Shaping a nanobody against a helical face of an Acinetobacter isomerase

The surface covered by this nanobody was mostly helical. One stretch offered a histidine, a phenylalanine and small alanines, with acidic side chains nearby, while another offered a lysine, an arginine, a cysteine and glutamines. It belonged to 5-carboxymethyl-2-hydroxymuconate Delta-isomerase from Acinetobacter. Every structure and binding effect described here was predicted by computer, and none was measured at the bench.

Target sequence: MPHIIVEQSANLKNIDAIDLLTELNHALFASGSVAHIDEIKSRLRIDDDFVIGSGNHHQAYIHVKIHLLSGRTFEQKQKISECVMQRLKQYKFFNADQLELQLCVELIEMDREFYIKTKLNLN

Starting nanobody: QVQLVESGGRLVQTGGSLRLSCAASGDTDSISLEGWFRQAPGKEREFVAAIFLKDDSTYYADSVAGRFTISRDNAKNTVALQMNSLKPEDTAIYYCAAVLGRRNSKASEYWGQGTQVTVSS

Here is the predicted structure of the unmutated complex.
Amino acid sequence: MPHIIVEQSANLKNIDAIDLLTELNHALFASGSVAHIDEIKSRLRIDDDFVIGSGNHHQAYIHVKIHLLSGRTFEQKQKISECVMQRLKQYKFFNADQLELQLCVELIEMDREFYIKTKLNLN
Amino acid sequence: QVQLVESGGRLVQTGGSLRLSCAASGDTDSISLEGWFRQAPGKEREFVAAIFLKDDSTYYADSVAGRFTISRDNAKNTVALQMNSLKPEDTAIYYCAAVLGRRNSKASEYWGQGTQVTVSS
């Protein structure tokens, strides 16, 4: 049951959040990590208060955290991270401010024994 | 809203080649990603290949990289899987899948019925 959390610096403007999150969900699905795309839940958070190094505002970041259930091999996890990073690198960010964008992908395992998910149909 | 039909599965000798096809119908303009998965008897379904329709970027499982090629014919709304240098380990039911780019209703993904590929020694 993957979760994707994207955190970005606020100086990276004009991101279509839904389009970006959809692209990342598709990349995670195309990595072969899940049986169904609807298992992936993603969200975007904008860090209004951020500092890179000593405060150089010609830099920005996107930090993608991928939370996956435990049990995959090292090679499987490495492939997942690489697939997401490759898609993120190809994504067309609208940038008119000559920003240097740091792209970060982090894979975090969730303990299978302590993760619970169910579906509830709301009326 | 999307219906997928696979074709081309058959019996083939080790080392042989086979081309699978997946025809999409219905609301095909909303498809963002198409791919192939396979399931061998007693095993879980596994990813084989995918193509992003926006830019034709392709992705492959390590077990098929260099041997299989996924491609799309936009004029016919079909996606194909060219399978070369086939091995007995490639024996499975192959499923086509399509993923929608925007949630519009109750389903984000669609699956075909599958086509059997059997590779004999």
């Amino acid at each position: 049951m993957p979760h994707i959390i994207v955190e970005q610096s606020a100086n990276l403007k004009n991101i279509d959040a839904i389009d970006l999150l959809t692209e990342l969900n598709h990349a995670l699905f195309a990595s072969g990590s899940v049986a169904h795309i609807d298992e992936i839940k993603s969200r975007l958070r904008i860090d209004d208060d951020f500092v890179i190094g000593s405060g150089n505002h010609h830099q920005a970041y996107i930090h993608v955290k991928i939370h996956l259930l435990s049990g995959r091999t090292f090679e499987q996890k490495q492939k997942i991270s690489e697939c997401v990073m490759q898609r993120l690198k190809q994504y067309k960010f609208f940038n008119a401010d000559q920003l240097e964008l740091q792209l970060c992908v982090e894979l975090i395992e969730m303990d299978r024994e302590f993760y619970i998910k169910t579906k509830l149909n709301l009326n | 809203q999307v219906q997928l039909v696979e074709s081309g599965g058959r019996l083939v000798q080790t080392g042989g080649s086979l081309r699978l096809s997946c025809a999409a119908s219905g609301d095909t303009d909303s498809i963002s990603l198409e791919g192939w998965f396979r399931q061998a008897p007693g095993k879980e379904r596994e990813f084989v290949a995918a193509i992003f329709l926006k830019d034709d970027s392709t992705y492959y499982a390590d077990s098929v990289a260099g041997r299989f090629t996924i491609s799309r014919d936009n004029a016919k709304n079909t996606v194909a899987l060219q399978m070369n240098s086939l091995k007995p380990e490639d024996t499975a039911i192959y499923y086509c899948a399509a993923v929608l780019g925007r949630r519009n209703s109750k389903a984000s993904e669609y699956w075909g019925q599958g086509t059997q590929v059997t590779v004999s020694s």

Residues are numbered sequentially along each chain, without an antibody numbering scheme. At the outset, the binder's CDR1 hydrogen-bonded to target His26 through Ser32. In CDR2, Phe52 and Tyr59 supplied packing, while Asp55 and Ser57 held target Arg87. CDR3 lay against target His26, Phe29 and the stretch from His36 to Asp38, and framework residues reached target Phe29 and Lys79. Each round made substitutions in the binder and was compared with the reference, the best design up to that point.

Round one made L33H in CDR1, and computed binding went down sharply. Binder Leu33 had only grazed target His26 and Phe29, yet with histidine there the complex had no reliable pose. A polar ring may fit poorly where leucine sat, although such light contacts did not explain so large an effect.

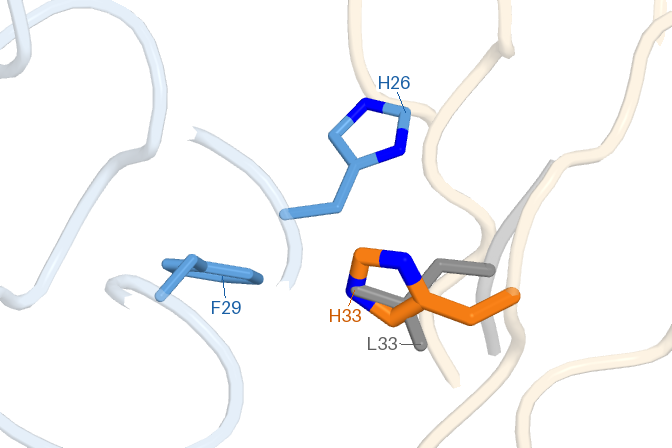
L33H beside target His26 and Phe29, with the old side chain gray, the new one orange and the target's residues blue. Only one of the repeated predictions is pictured each time, with dashes for its possible hydrogen bonds; some don't hold up in repeat predictions, and the text doesn't count them.

Round two, S57L in CDR2, was predicted to be beneficial. The serine had hydrogen-bonded to target Arg87, whereas leucine packed against target Gln86, Arg87 and Gln90. These polar residues have carbon-rich stems, which probably made a good bed for a nonpolar side chain. Binder Ser32 and Phe52 also picked up target Glu23, and Phe52 traded target Ala30 for Ala27. This design became the reference.

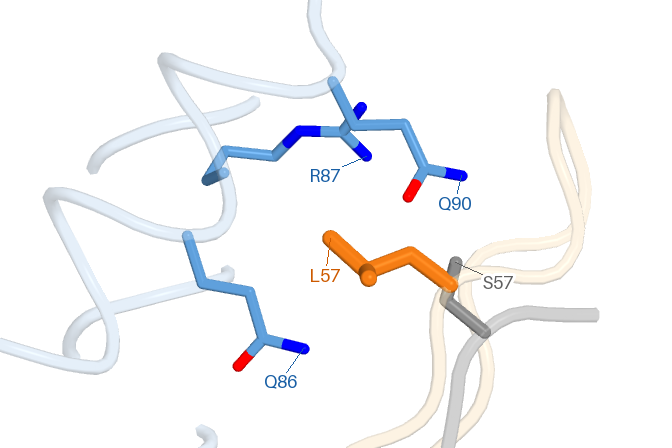
S57L with target Gln86, Arg87 and Gln90.

Round three combined S32A, F52L, L57A and L100F, for a large predicted loss. Alanine at binder position 32 could not hydrogen-bond to target Glu23 or His26. Leu52 kept only target Arg87 from the phenylalanine's broad footprint, Ala57 scarcely reached the target, and Phe100 lacked the backbone hydrogen bond Leu100 had made to target His26. Several contacts thinned together, so no one substitution could be blamed.

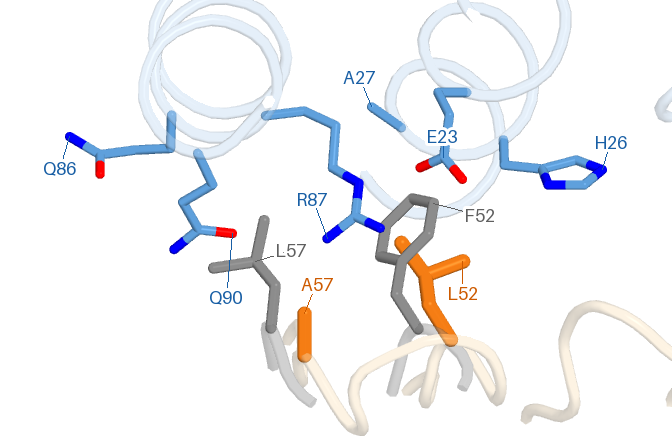
F52L and L57A with target Glu23, His26, Ala27, Gln86, Arg87 and Gln90.

With F52L, L57I, Y59F and L100P in round four, predicted affinity fell steeply, and no dependable pose emerged. In the reference, binder Tyr59 packed on target Ala27, Ala30, Cys83 and Gln86 and hydrogen-bonded to the backbone at Cys83 and Arg87. Losing its hydroxyl could have mattered, as could removing the ring at position 52, reshaping position 57 or constraining CDR3 with proline.

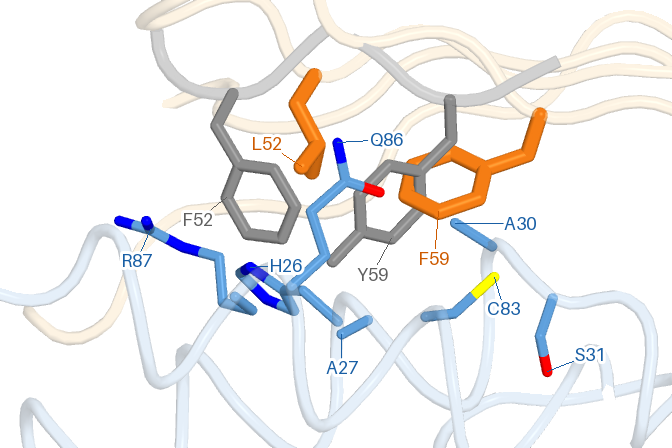
Y59F and F52L with target residues including His26, Ala27, Ala30, Cys83 and Arg87.

Round five tested Y59T alone and was predicted to bind far worse. Threonine retained only the packing on target Ala30, and the hydrogen bonds to the target backbone disappeared. It carries a hydroxyl too, but was presumably too short to span the two helical stretches as tyrosine had.

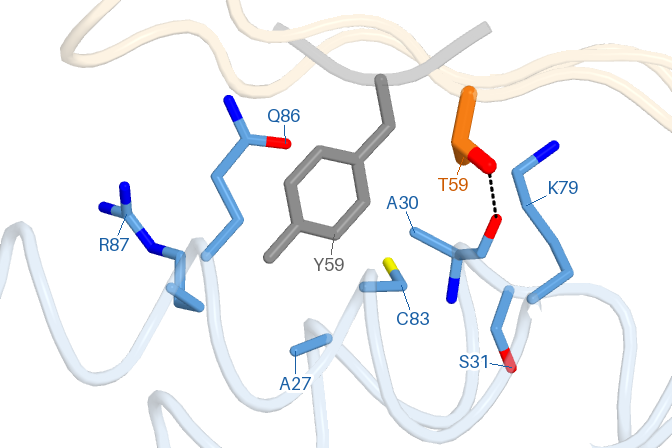
Y59T with target residues including Ala27, Ala30, Cys83, Gln86 and Arg87.

In round six, L33I, F52Q, Y59N and R102K together were predicted to be deleterious. Binder Ile33 extended its packing from target His26 to Phe29 and Ala30. Gln52 touched target Ala30 and hydrogen-bonded to Arg87, while Asn59 settled against target Ala30, Ser31 and Lys79. Position 102 had little contact before or after. The new contacts apparently did not make up for two lost aromatic rings, and binder Lys54, though now paired with target Glu23, also sat near the like charge of target Arg87.

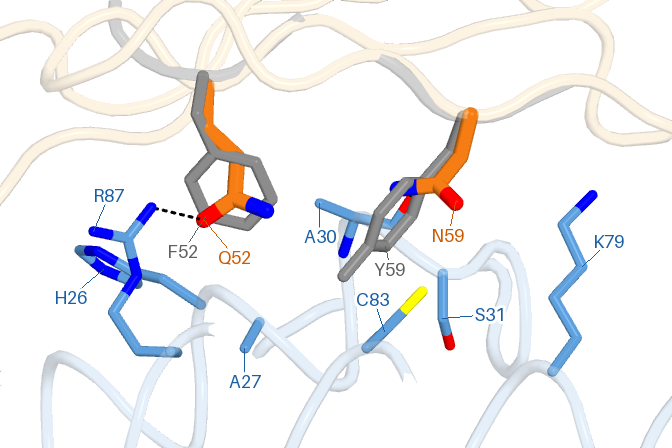
Y59N and F52Q with target residues including His26, Ala30, Ser31, Lys79 and Arg87, the old binder laid onto the new pose.

Round seven brought L33N, L57K, T58N and Y59V, and a large predicted loss. The model could not place the binder with confidence. Thr58 had hardly met target Gln86, but the other substitutions removed leucines that packed on the target and the tyrosine that bridged it. A lysine near target Arg87 might also have been repelled.

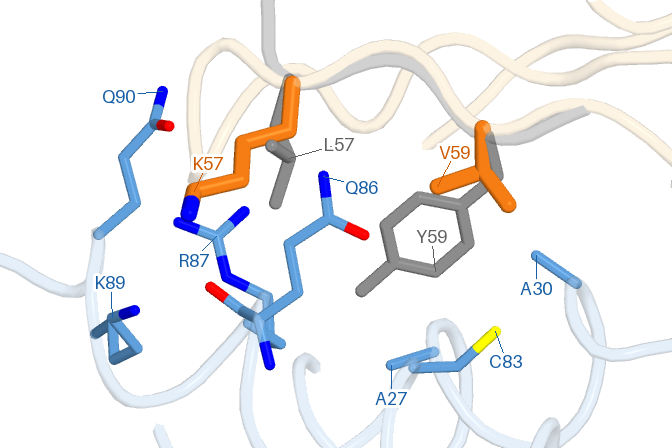
Y59V and L57K with target residues including Ala30, Cys83, Arg87 and Gln90, the variant laid onto the earlier design's pose.

G101R in CDR3, the substitution of round eight, was predicted to be neutral. Glycine and arginine alike only brushed target Thr22 and His26, suggesting that the long side chain found room but no useful partner. The reference stayed as it was.

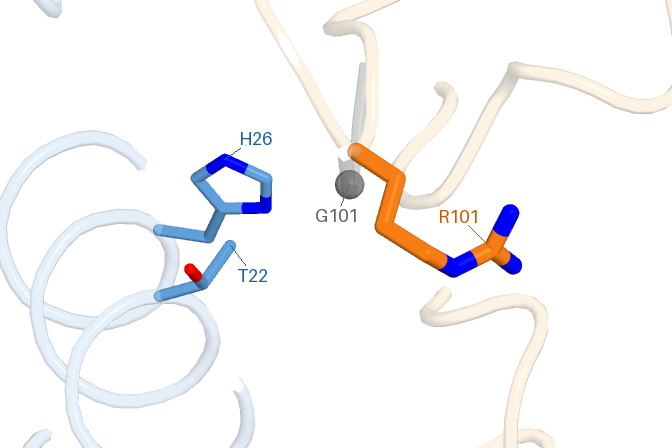
G101R with target Thr22 and His26.

Round nine tried L33Y, L57A, L100I and R103K, and computed binding dropped greatly, with no trustworthy pose. Binder Arg103 had made only glancing contact with target Asp38, and Leu100 had bonded to target His26 through its backbone. Crowding by tyrosine near that histidine and lost packing at position 57 were plausible causes, but could not be separated.

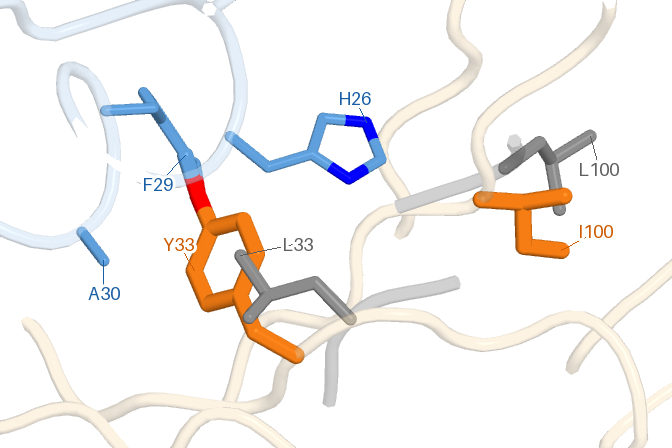
L33Y and L100I with target His26, Phe29 and Ala30.

Round ten made S32N in CDR1, and predicted affinity rose markedly. Asparagine kept the serine's hydrogen bonds to target Glu23 and His26 and added packing against the histidine. Its longer, flat amide, able both to donate and to accept hydrogen bonds, seemed to suit this polar patch. Binder Lys54 also gained a salt bridge to target Glu23, while binder Arg45 lost a hydrogen bond to the backbone of target Ala35. The design became the reference, carrying Asn32 and Leu57.

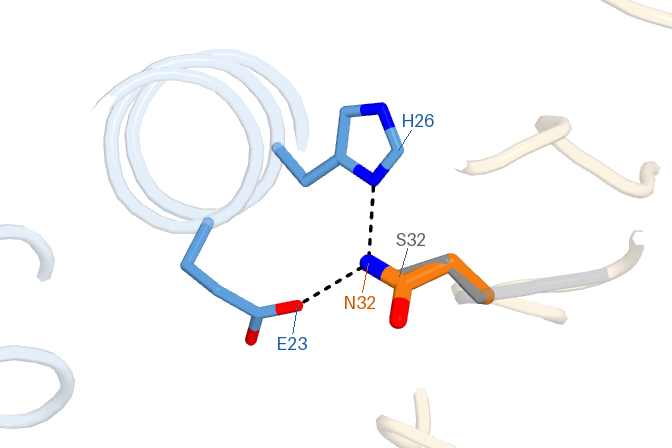
S32N with target Glu23 and His26.

For round eleven, L33W, K54Y, T58I and L100N were predicted to be strongly deleterious. No credible pose was found. In the reference, binder Lys54 paired with target Asp19 and Glu23, and tyrosine could not supply that charge. Tryptophan also added considerable bulk where Leu33 had rested on target His26. Thr58 had offered a backbone hydrogen bond to target Gln86, and Leu100 only a light touch on His26.

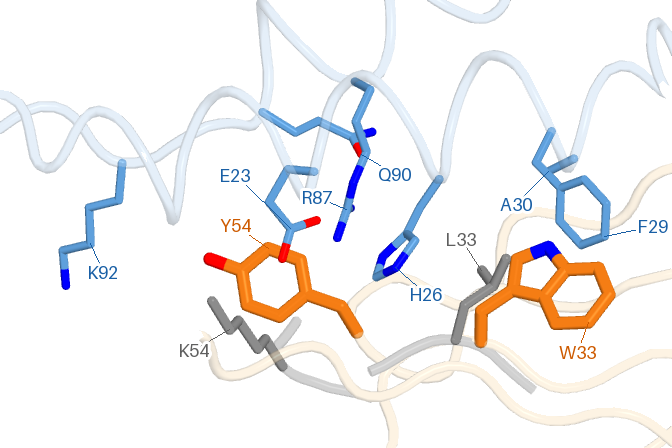
L33W and K54Y with target residues including Glu23, His26, Phe29 and Ala30.

Round twelve applied Y59T to the new reference, and computed binding again went far down. This time threonine hydrogen-bonded to the backbone of target Ala30 and touched Cys83, but the tyrosine's bonds to the backbone at target Cys83 and Arg87 were gone. Extra packing by binder Leu33 and Phe47 evidently did not compensate.

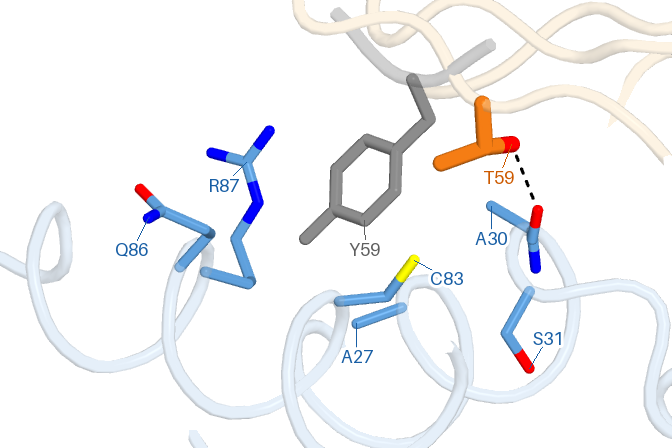
Y59T with target residues including Ala27, Ala30, Cys83 and Arg87.

Round thirteen joined E34V, K54R, V99F and G101A, giving a predicted gain. Binder Arg54 preserved the salt bridges to target Asp19 and Glu23 and added packing on Glu23. Phe99 lay against target Phe29 and Ile37, a natural setting for an aromatic ring, though it gave up the valine's contact with target His26. Position 34 had no steady target contact either way, and Ala101 only skimmed target Thr22. Binder Ser108 and Glu109 lost their hydrogen bonds to target Asp38 and His36. Credit could not be assigned to any one substitution, and all four entered the reference.

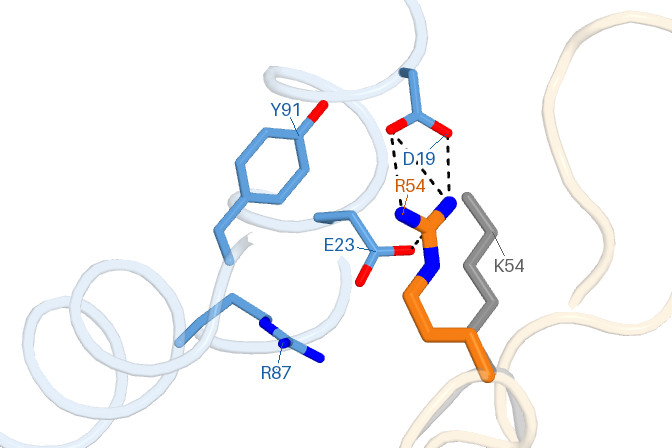
K54R with target Asp19, Glu23, Arg87 and Tyr91.

The Y59W variant of round fourteen was predicted to bind much worse. Tryptophan packed on target Lys79 and Cys83 but lost both alanines and the hydrogen bonds to the target backbone. Binder Asp55 also let go of target Gln90, and Leu57 of target Arg87. Being aromatic was apparently not enough, and the site seemed to need tyrosine's shape and hydroxyl.

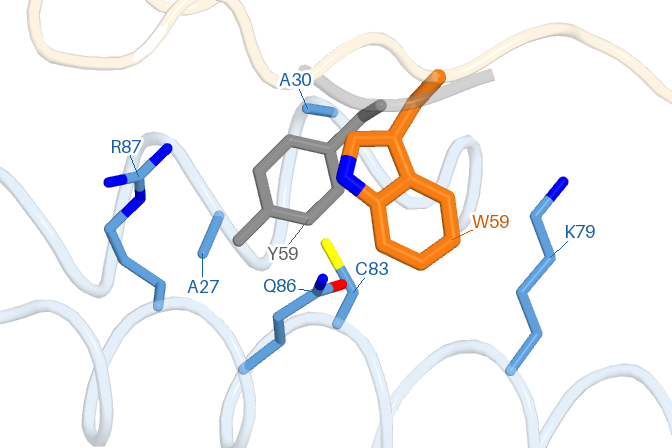
Y59W with target residues including Ala27, Ala30, Lys79 and Cys83.

Round fifteen introduced F52K, D55S, S108G and E109F, and predicted affinity fell a long way. The pose became too uncertain to read. Positions 108 and 109 had been only loosely engaged, so suspicion fell more on CDR2, where binder Phe52 had packed on target Glu23, His26, Ala27 and Arg87, and Asp55 had formed a salt bridge with that arginine. Adding a positive charge and removing a negative one there may have been costly.

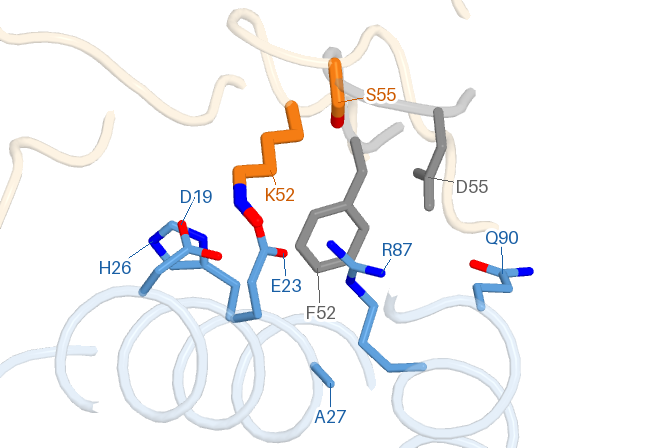
F52K and D55S with target residues including Glu23, His26, Ala27, Arg87 and Gln90.

In round sixteen, E109Q in CDR3 left computed binding essentially unchanged. Glutamate had grazed target Ile37, and glutamine grazed Ile37 and Asp38. Charge seemed to matter little at this edge, and the substitution was not carried forward.

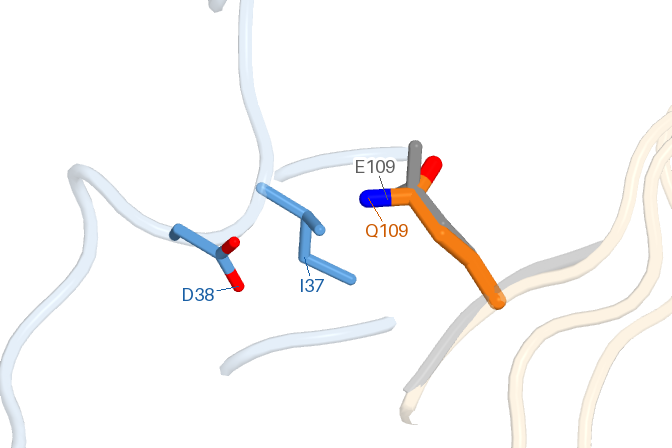
E109Q with target Ile37 and Asp38.

The best design overall was therefore that of round thirteen, carrying S32N, E34V, K54R, S57L, V99F and G101A. It was predicted to bind far better than the starting nanobody, with a confidently modelled interface.

Final nanobody: QVQLVESGGRLVQTGGSLRLSCAASGDTDSINLVGWFRQAPGKEREFVAAIFLRDDLTYYADSVAGRFTISRDNAKNTVALQMNSLKPEDTAIYYCAAFLARRNSKASEYWGQGTQVTVSS

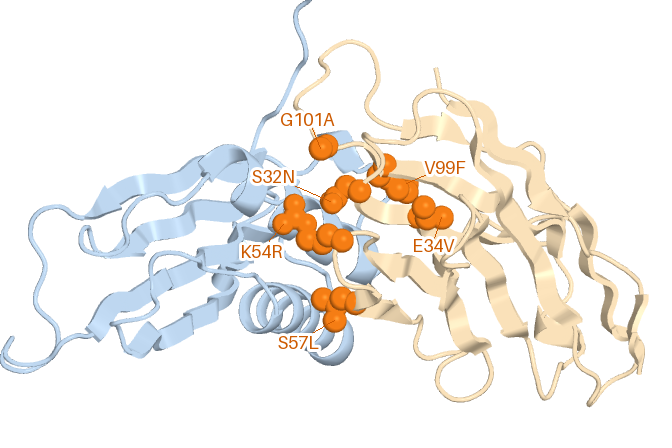
The whole final complex, with the target pale blue, the binder pale orange and the side chains that differ from the start as orange spheres.

For this target, the predictions favored a binder that gripped both helical stretches. The clearest evidence was for asparagine at binder position 32 against target Glu23 and His26, leucine at 57 along target Gln86, Arg87 and Gln90, and tyrosine at 59 reaching from target Ala27 and Ala30 to the backbone at Cys83 and Arg87. Less directly, they favored phenylalanine at 52, a positive side chain at 54 facing target Asp19 and Glu23, aspartate at 55 for target Arg87, and a hydrophobic residue at 99 against target Phe29 and Ile37. The framework contacts of binder Phe37, Phe47, Tyr60 and Asp62 persisted but were never varied.

The predictions argued against shrinking or enlarging binder Tyr59, and against histidine in place of Leu33. Other polar or bulky residues at 33, and replacements for Phe52, also accompanied predicted losses, though only in combinations. Binder positions 101 and 109 tolerated the single substitutions tried there, with no predicted gain.